# Designing a nanobody against an Lrp/AsnC family regulator

The target is an Lrp/AsnC family transcriptional regulator from Alphaproteobacteria.

Target sequence: MALVFVQFRCTPGQTYDVANAIWDREVVSELYSTSGDYDLIAKVYIPEDQDVGHYLSSRLFDIPGIQRTLTTMTFKAF

Starting nanobody, numbered sequentially along the chain: QVQLVESGGGVVQPGRSLRLSCAASGFTSGIIYLGWYRQAPGKQRELVASIYSESGTINYADSVKGRFTISRDNSKNTMYLQMNSLKPEDTAVYYCATRQFYGFNLYEYWGQGTQVTVSS

Folding the sequences together gives this model.
Amino acid sequence: MALVFVQFRCTPGQTYDVANAIWDREVVSELYSTSGDYDLIAKVYIPEDQDVGHYLSSRLFDIPGIQRTLTTMTFKAF
Amino acid sequence: QVQLVESGGGVVQPGRSLRLSCAASGFTSGIIYLGWYRQAPGKQRELVASIYSESGTINYADSVKGRFTISRDNSKNTMYLQMNSLKPEDTAVYYCATRQFYGFNLYEYWGQGTQVTVSS
């Protein structure tokens, strides 16, 4: 499994609906409310045989109320 | 202590009605989701009906549309499932679930379940 973090900026007033929709997709292990330029951050484990961009876009990015995403890839710890 | 308590289950004949209740207590922040799920023997748990608390958007499984109605009383943190025209296929343990953000993390909480049996 590869680990990535995905931040979501949501339409004002829709953050909790977006959070519920993300959770219902059953692909995130943890979901957090955040401050700053983004409203949510998700911890996602992705199967090693999957393209990260396609995996996330096909499962998460069509949810109404998402304005912007930022995906942070992880690497082996030093 | 977060608690969800279901009630209203029982044994009924096909075509009859039941009303399930789910009372939520012990929450320190607003509940953002209310859902009813069911699990029949040998099957995976499935969504029956849900409410997204922010918009009030309601969702139903296709198998129950037109027969079941989800509702809530926000003043009591209680939700209901009105089940009409019950069929043997509706036999299952019914669970309620809620969600809240607590300390920044999203948590999902489940009740213990209530048995609904529809038999002739």
């Amino acid at each position: 499994m590869a680990l990535v973090f995905v931040q979501f900026r949501c339409t004002p007033g829709q953050t909790y609906d977006v959070a519920n929709a993300i959770w219902d997709r059953e692909v995130v292990s943890e979901l957090y409310s955040t401050s700053g330029d983004y409203d949510l951050i998700a911890k996602v484990y992705i199967p090693e045989d999957q393209d990260v961009g396609h995996y996330l876009s096909s499962r998460l990015f069509d949810i109404p109320g998402i304005q912007r995403t930022l995906t942070t890839m992880t690497f082996k710890a030093f | 202590q977060v608690q969800l308590v279901e009630s209203g289950g029982g044994v009924v004949q096909p075509g009859r009605s039941l009303r399930l209740s789910c009372a939520a207590s012990g929450f320190t922040s607003g509940i953002i989701y209310l859902g009813w799920y069911r699990q029949a023997p040998g099957k995976q748990r499935e969504l029956v009906a849900s409410i997204y608390s922010e918009s009030g958007t309601i969702n139903y499984a296709d198998s129950v549309k037109g027969r079941f109605t989800i509702s809530r009383d926000n003043s009591k943190n209680t939700m209901y499932l009105q089940m009409n025209s019950l069929k043997p296929e509706d036999t299952a343990v019914y669970y309620c679930a809620t969600r809240q953000f607590y300390g920044f993390n999203l948590y999902e909480y489940w009740g213990q379940g209530t048995q609904v049996t529809v038999s002739s």

Every structure and every effect on binding described here comes from a computer prediction of the complex, not from a measurement.

1. The first mutant, Y52->H in the nanobody's CDR2, is a far poorer predicted binder than the start. Tyrosine lies against D17 and N20 on a target helix and hydrogen bonds to D24 farther along it. With histidine, the nanobody cannot be placed reliably, perhaps because the smaller ring cannot span that stretch. The start remains the working design.

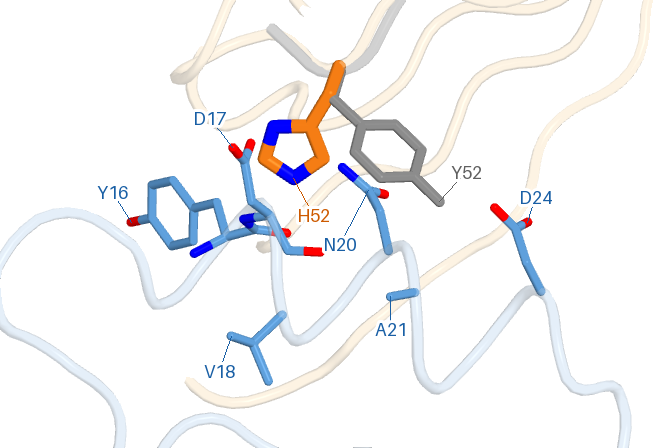
Y52->H laid onto the earlier pose, with the old side chain in gray, the new one in orange and target residues, including D17, N20 and D24, in blue. These views use one predicted model apiece and draw its polar contacts as dashes; a bond that most other predictions lack is treated as absent in the text.

2. E54->N/F101->V, changing CDR2 and CDR3 together, is computed to be unfavorable. E54 ordinarily hydrogen bonds to the backbone of target Y16 and D17, while F101 nestles among target Y16, A19, Y32 and S33, bridging the helix and a strand. The mutant docks differently, with V101 against target S57 and F61 and N54 just grazing target D62. Either substitution could be behind the move, and neither is kept.

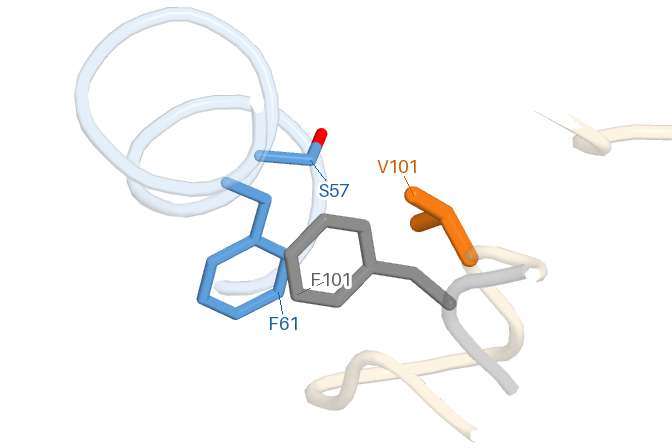
F101->V beside target S57 and F61, with the old binder laid onto the new pose.

3. F104->G, in CDR3, gives a better predicted binder and becomes the working design. Both residues make the same backbone-to-backbone hydrogen bond with target S33, so the contacts do not explain the gain. The phenyl ring has no packing partner on the target, and glycine may simply let the loop bend more comfortably.

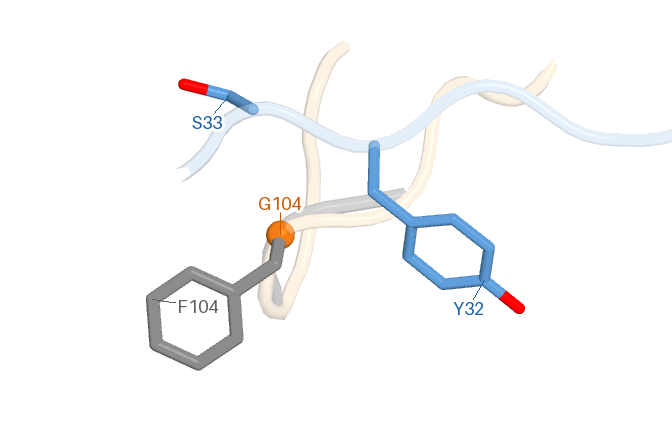
F104->G next to target Y32 and S33.

4. The CDR2 substitution E54->S is computed to be unfavorable and is dropped. Serine removes a negative charge close to target D17 and still touches target Y16, but it loses the hydrogen bond to the Y16 backbone. Exposed backbone NH groups at the start of a helix are good partners for a carboxylate, which may outweigh the nearby repulsion.

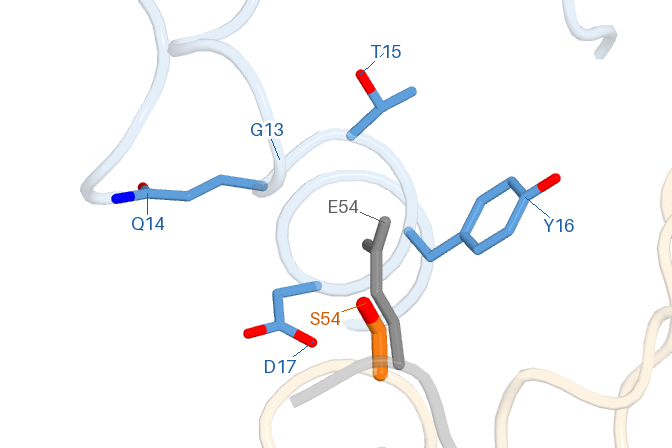
E54->S with the target segment from G13 to D17.

5. With I32->T/F101->Y, in CDR1 and CDR3, the nanobody is a much poorer predicted binder. In the working design, I32 rests on target Y16 and N20, and F101 also meets Y16. Each substitution brings a hydroxyl to a hydrophobic contact, which could be costly to bury. No dependable pose emerges, and this pair alone cannot show which change matters more.

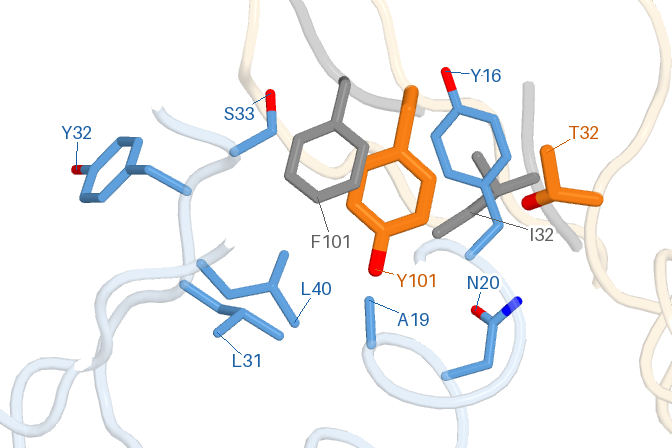
I32->T/F101->Y among target Y16, A19, N20, Y32 and S33.

6. R99->H, in CDR3, is computed to be strongly unfavorable. Arginine does several jobs on the target helix: it hydrogen bonds to both the side chain and backbone of N20, leans on W23 and forms a salt bridge with D24. Histidine is shorter and mostly uncharged, so it probably cannot cover them all. The mutant's placement is left uncertain, and R99 stays.

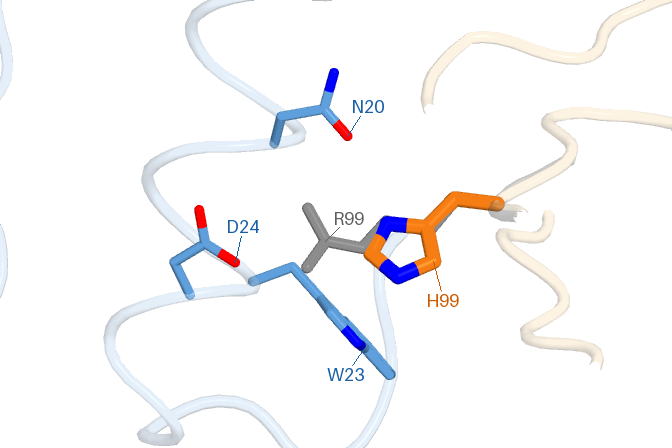
R99->H overlaid on the earlier pose, near target N20, W23 and D24.

7. Y52->R/G104->P, in CDR2 and CDR3, makes a far poorer predicted binder. R52 only brushes target D17 and N20 and lacks tyrosine's hydrogen bond to D24. P104 keeps the backbone bond to target S33 and adds contact with target Y32. The visible losses are at position 52, but proline could also strain the loop, so the blame cannot be assigned. Both are discarded.

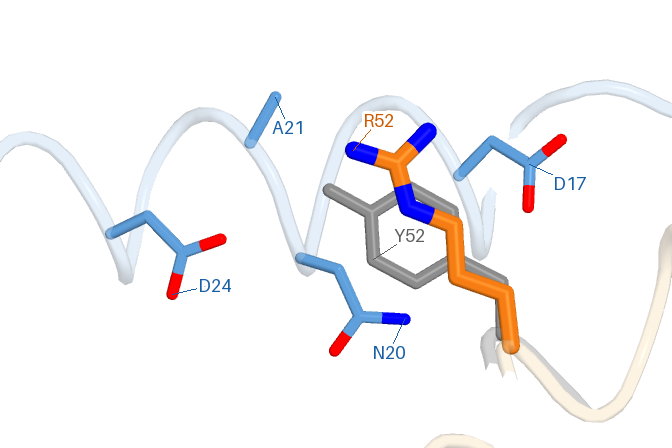
Y52->R facing target D17, N20, A21 and D24.

8. On its own, I32->T is computed to be highly unfavorable. Threonine keeps the contact with target Y16 and the backbone hydrogen bond to target N20, but trades packing against N20 for another hydrogen bond. The nanobody's Y52 and E54 gain contacts on the helix, while R99 loses its bond to the N20 backbone and L106 lets go of target L31. This suggests a shift that comes at CDR3's expense. I32->T could also be enough to account for mutant 5.

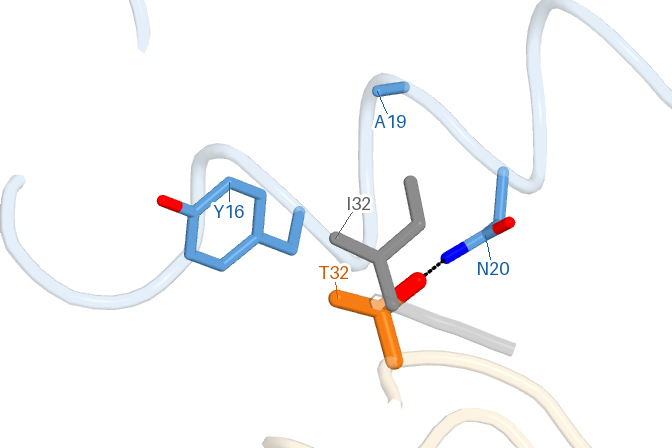
I32->T alongside target Y16, A19 and N20.

9. Next door in CDR1, Y33->R yields a much poorer predicted binder. Arginine preserves tyrosine's contact with target N20 and adds a salt bridge to target D24. However, the nanobody's L106 again loses both its packing and its backbone hydrogen bond with target L31. A new charge pair on the helix apparently cannot make up for a loosened hold on the strand.

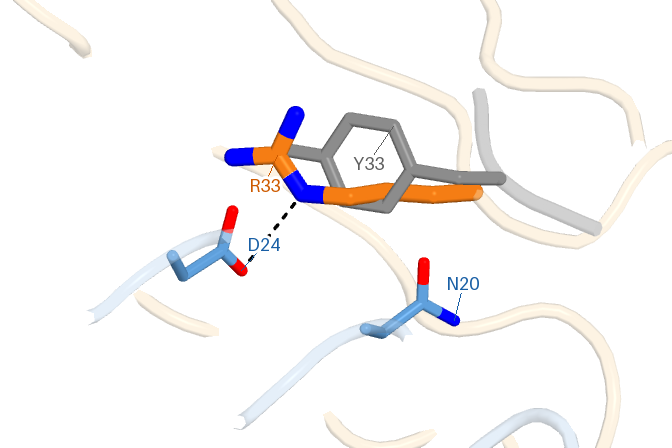
Y33->R with target N20 and D24.

10. The CDR3 pair R99->Y/F101->Y is computed to be very unfavorable, leaving mutant 3 as the working design. Tyrosine at 99 cannot reproduce the salt bridge to target D24, and at 101 it adds a polar tip to a ring seated between target Y16 and Y32. With no trustworthy pose and two simultaneous changes, these remain only possible causes.

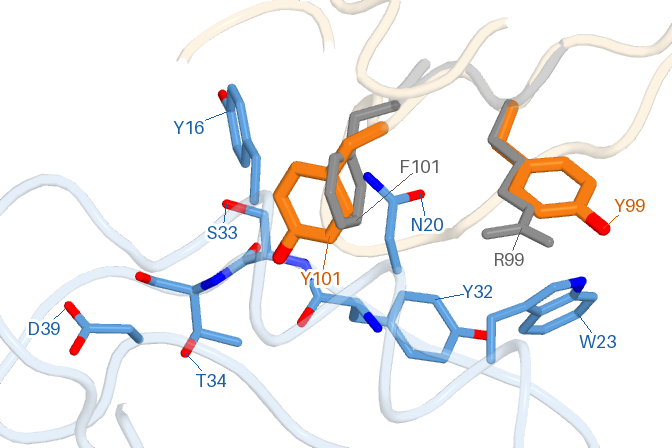
R99->Y/F101->Y superimposed on the earlier pose, with target Y16, N20, W23, Y32 and S33.

11. Y52->W/N105->Y, in CDR2 and CDR3, is a better predicted binder, and both substitutions enter the working design. W52 gives up the hydrogen bond to target D24 but covers A21 as well as D17 and N20. On the target strand, N105 touches only Y32, whereas Y105 also reaches E30. Each larger side chain broadens its contact, so this mutant does not tell us which earns the gain.

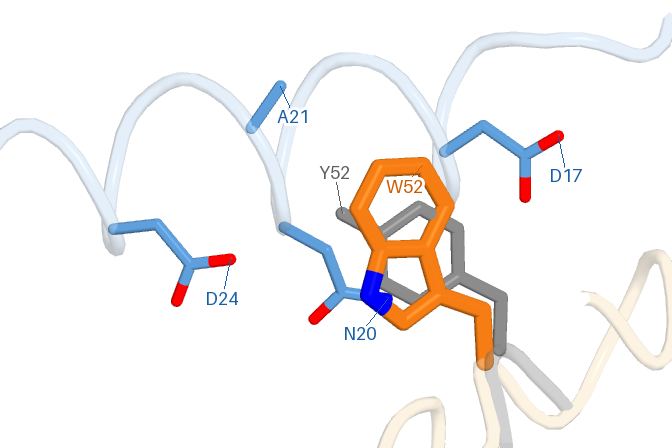
Y52->W against target D17, N20, A21 and D24.

12. Predicted binding is far poorer with R99->Q, which is set aside. Glutamine could in principle hydrogen bond to target N20, but it has less reach than arginine and no charge to pair with target D24. The nanobody finds no convincing position, suggesting that polarity alone is insufficient here.

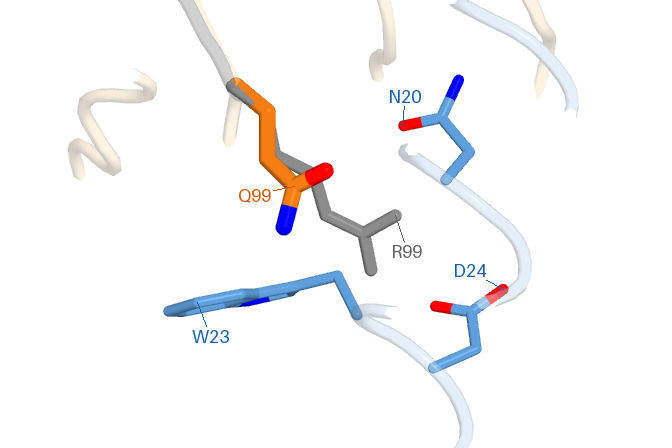
R99->Q placed on the earlier pose beside target N20, W23 and D24.

13. The reversal W52->Y is computed to be roughly neutral, so the working design keeps W52. Tyrosine recovers the hydrogen bond to target D24 and gives up contact with A21. Elsewhere, the nanobody's E54 gains contacts with target Q14 and D17, R99 loses its bond to the target N20 backbone, and E108 leaves target W23. Since either ring serves about equally well, the gain in mutant 11 probably comes mainly from N105->Y.

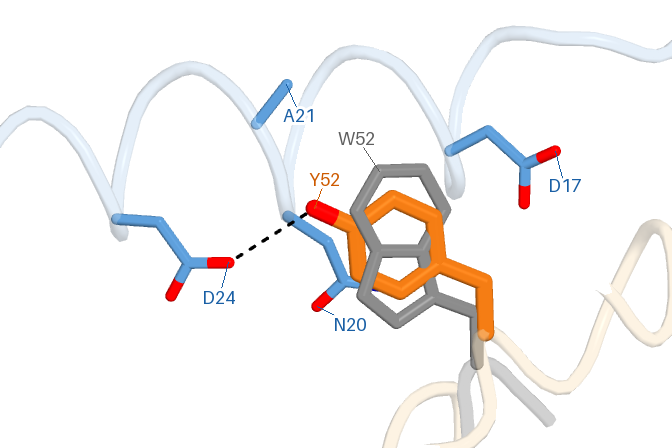
W52->Y with target D17, N20, A21 and D24.

14. L106->Y, in CDR3, produces a far poorer predicted binder and is not retained. Leucine fits against target W23 and L31 while its backbone hydrogen bonds to that of L31. The mutant has no reliable pose to inspect, but a longer, rigid ring may crowd this junction of helix and strand and prevent the backbones from pairing.

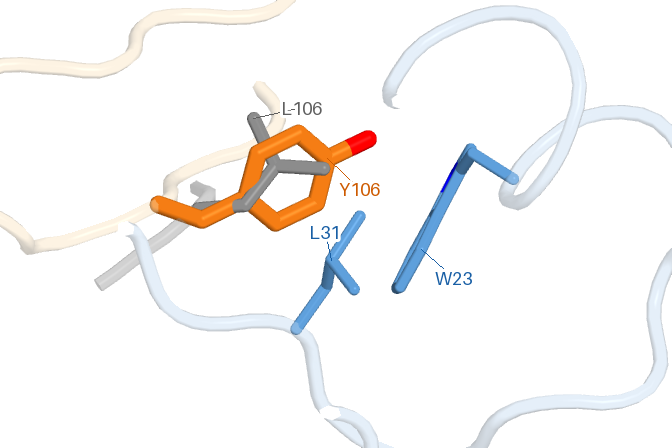
L106->Y laid onto the earlier pose, next to target W23 and L31.

15. R99->L is computed to be sharply unfavorable. Leucine might offer target W23 a hydrophobic surface, but its side chain can make neither the hydrogen bonds to target N20 nor the salt bridge to D24, and the docking is again unresolved. Taken with histidine and glutamine, this points to a need for arginine's combination of length, charge and hydrogen bond donors.

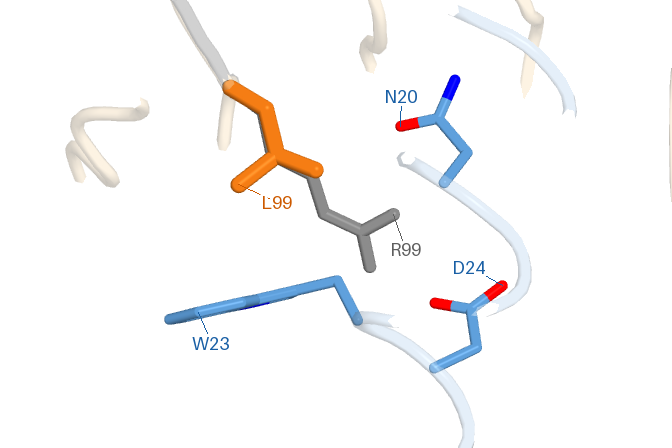
R99->L overlaid on the earlier pose, with target N20, W23 and D24.

16. Y105->R, in CDR3, is computed to be favorable and joins the working design. Like tyrosine, arginine lies across target E30 and Y32. Its positive charge plausibly suits the acidic E30, although no salt bridge appears in the model. The nanobody's E54 also picks up contact with target Q14 and a hydrogen bond to the D17 backbone, while its E108 stops packing against target W23, so the benefit may not be purely local.

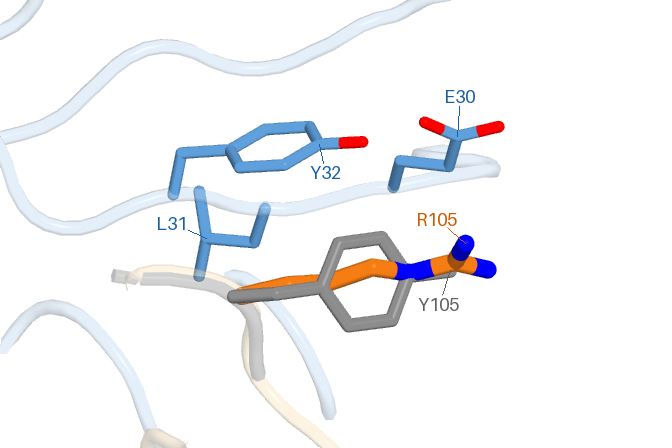
Y105->R along target E30, L31 and Y32.

17. At the same position, R105->S is a poorer predicted binder, and arginine stays. Serine still meets target Y32 but falls short of E30, as the original asparagine does. Across the four residues tried here, reaching both target side chains seems to be what helps.

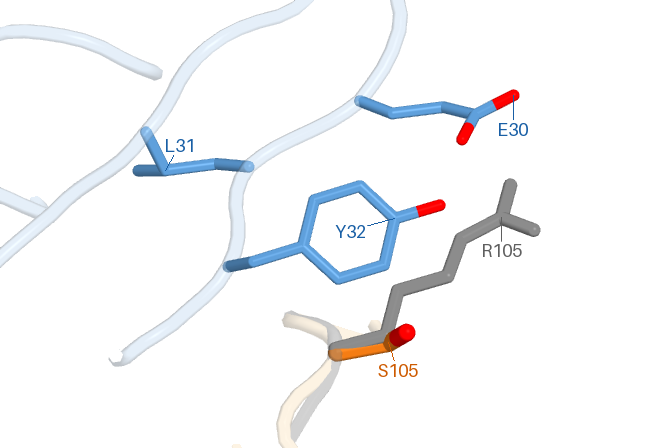
R105->S beside target E30, L31 and Y32.

18. W52->I, in CDR2, is computed to be unfavorable and is not adopted. Isoleucine touches target Y16 and D17, giving up tryptophan's contacts with N20 and A21. The nanobody's E54 escapes the like charge of target D17, but loses its bond to that residue's backbone and its contact with target Q14. A large aromatic ring appears to cover this helix face better than a branched chain or histidine's small ring.

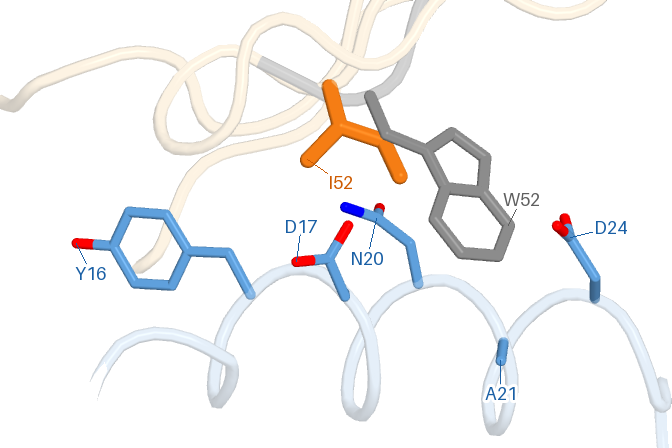
W52->I near target Y16, D17, N20 and A21.

The best design overall is mutant 16, which carries Y52->W/F104->G/N105->R relative to the start. It is a far better predicted binder than the starting nanobody, and its interface is modelled with confidence.

Final sequence: QVQLVESGGGVVQPGRSLRLSCAASGFTSGIIYLGWYRQAPGKQRELVASIWSESGTINYADSVKGRFTISRDNSKNTMYLQMNSLKPEDTAVYYCATRQFYGGRLYEYWGQGTQVTVSS

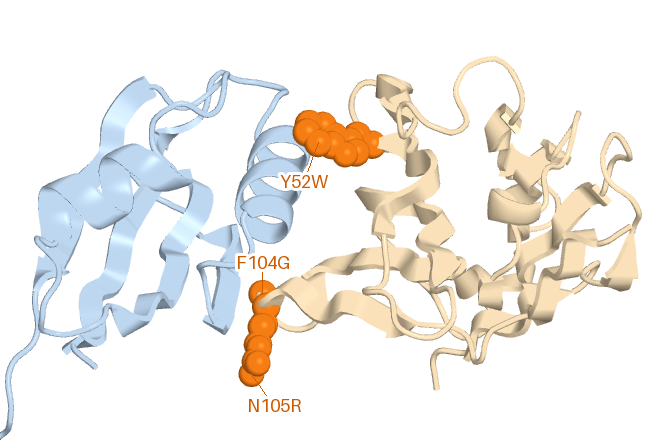
The whole final complex, with the target in pale blue, the binder in pale orange and the side chains that differ from the start as orange spheres.

The predictions favor a binder that holds both the target helix from T15 to D24 and the target strand from E30 to S33. Facing the helix, they favor arginine at binder position 99 to engage N20, W23 and D24, hydrophobic isoleucine at 32 against Y16 and N20, and tryptophan or tyrosine at 52. Glutamate at 54 bonds to the backbone at the start of the helix and is preferred to serine despite the nearby target D17. The binder's Y33, S55 and E108 add contacts with target N20, D17 and W23, respectively.

Along the strand, the predictions favor backbone hydrogen bonds from binder G104 and L106 to target S33 and L31. Position 105 does best with a long side chain that spans target E30 and Y32, with arginine leading those tried. The binder's hydrophobic F101 and L106 each bridge helix and strand, although F101 is never changed alone and its importance is inferred from its contacts.

The changes to avoid, by these predictions, are replacing binder R99, putting threonine at 32, arginine at 33 or tyrosine at 106, and shortening the side chains at 54 or 105 to serine. Position 52 should keep its large ring. An extra hydrogen bond or salt bridge on the helix is expected to be a poor trade if it comes with L106 pulling away from the target strand.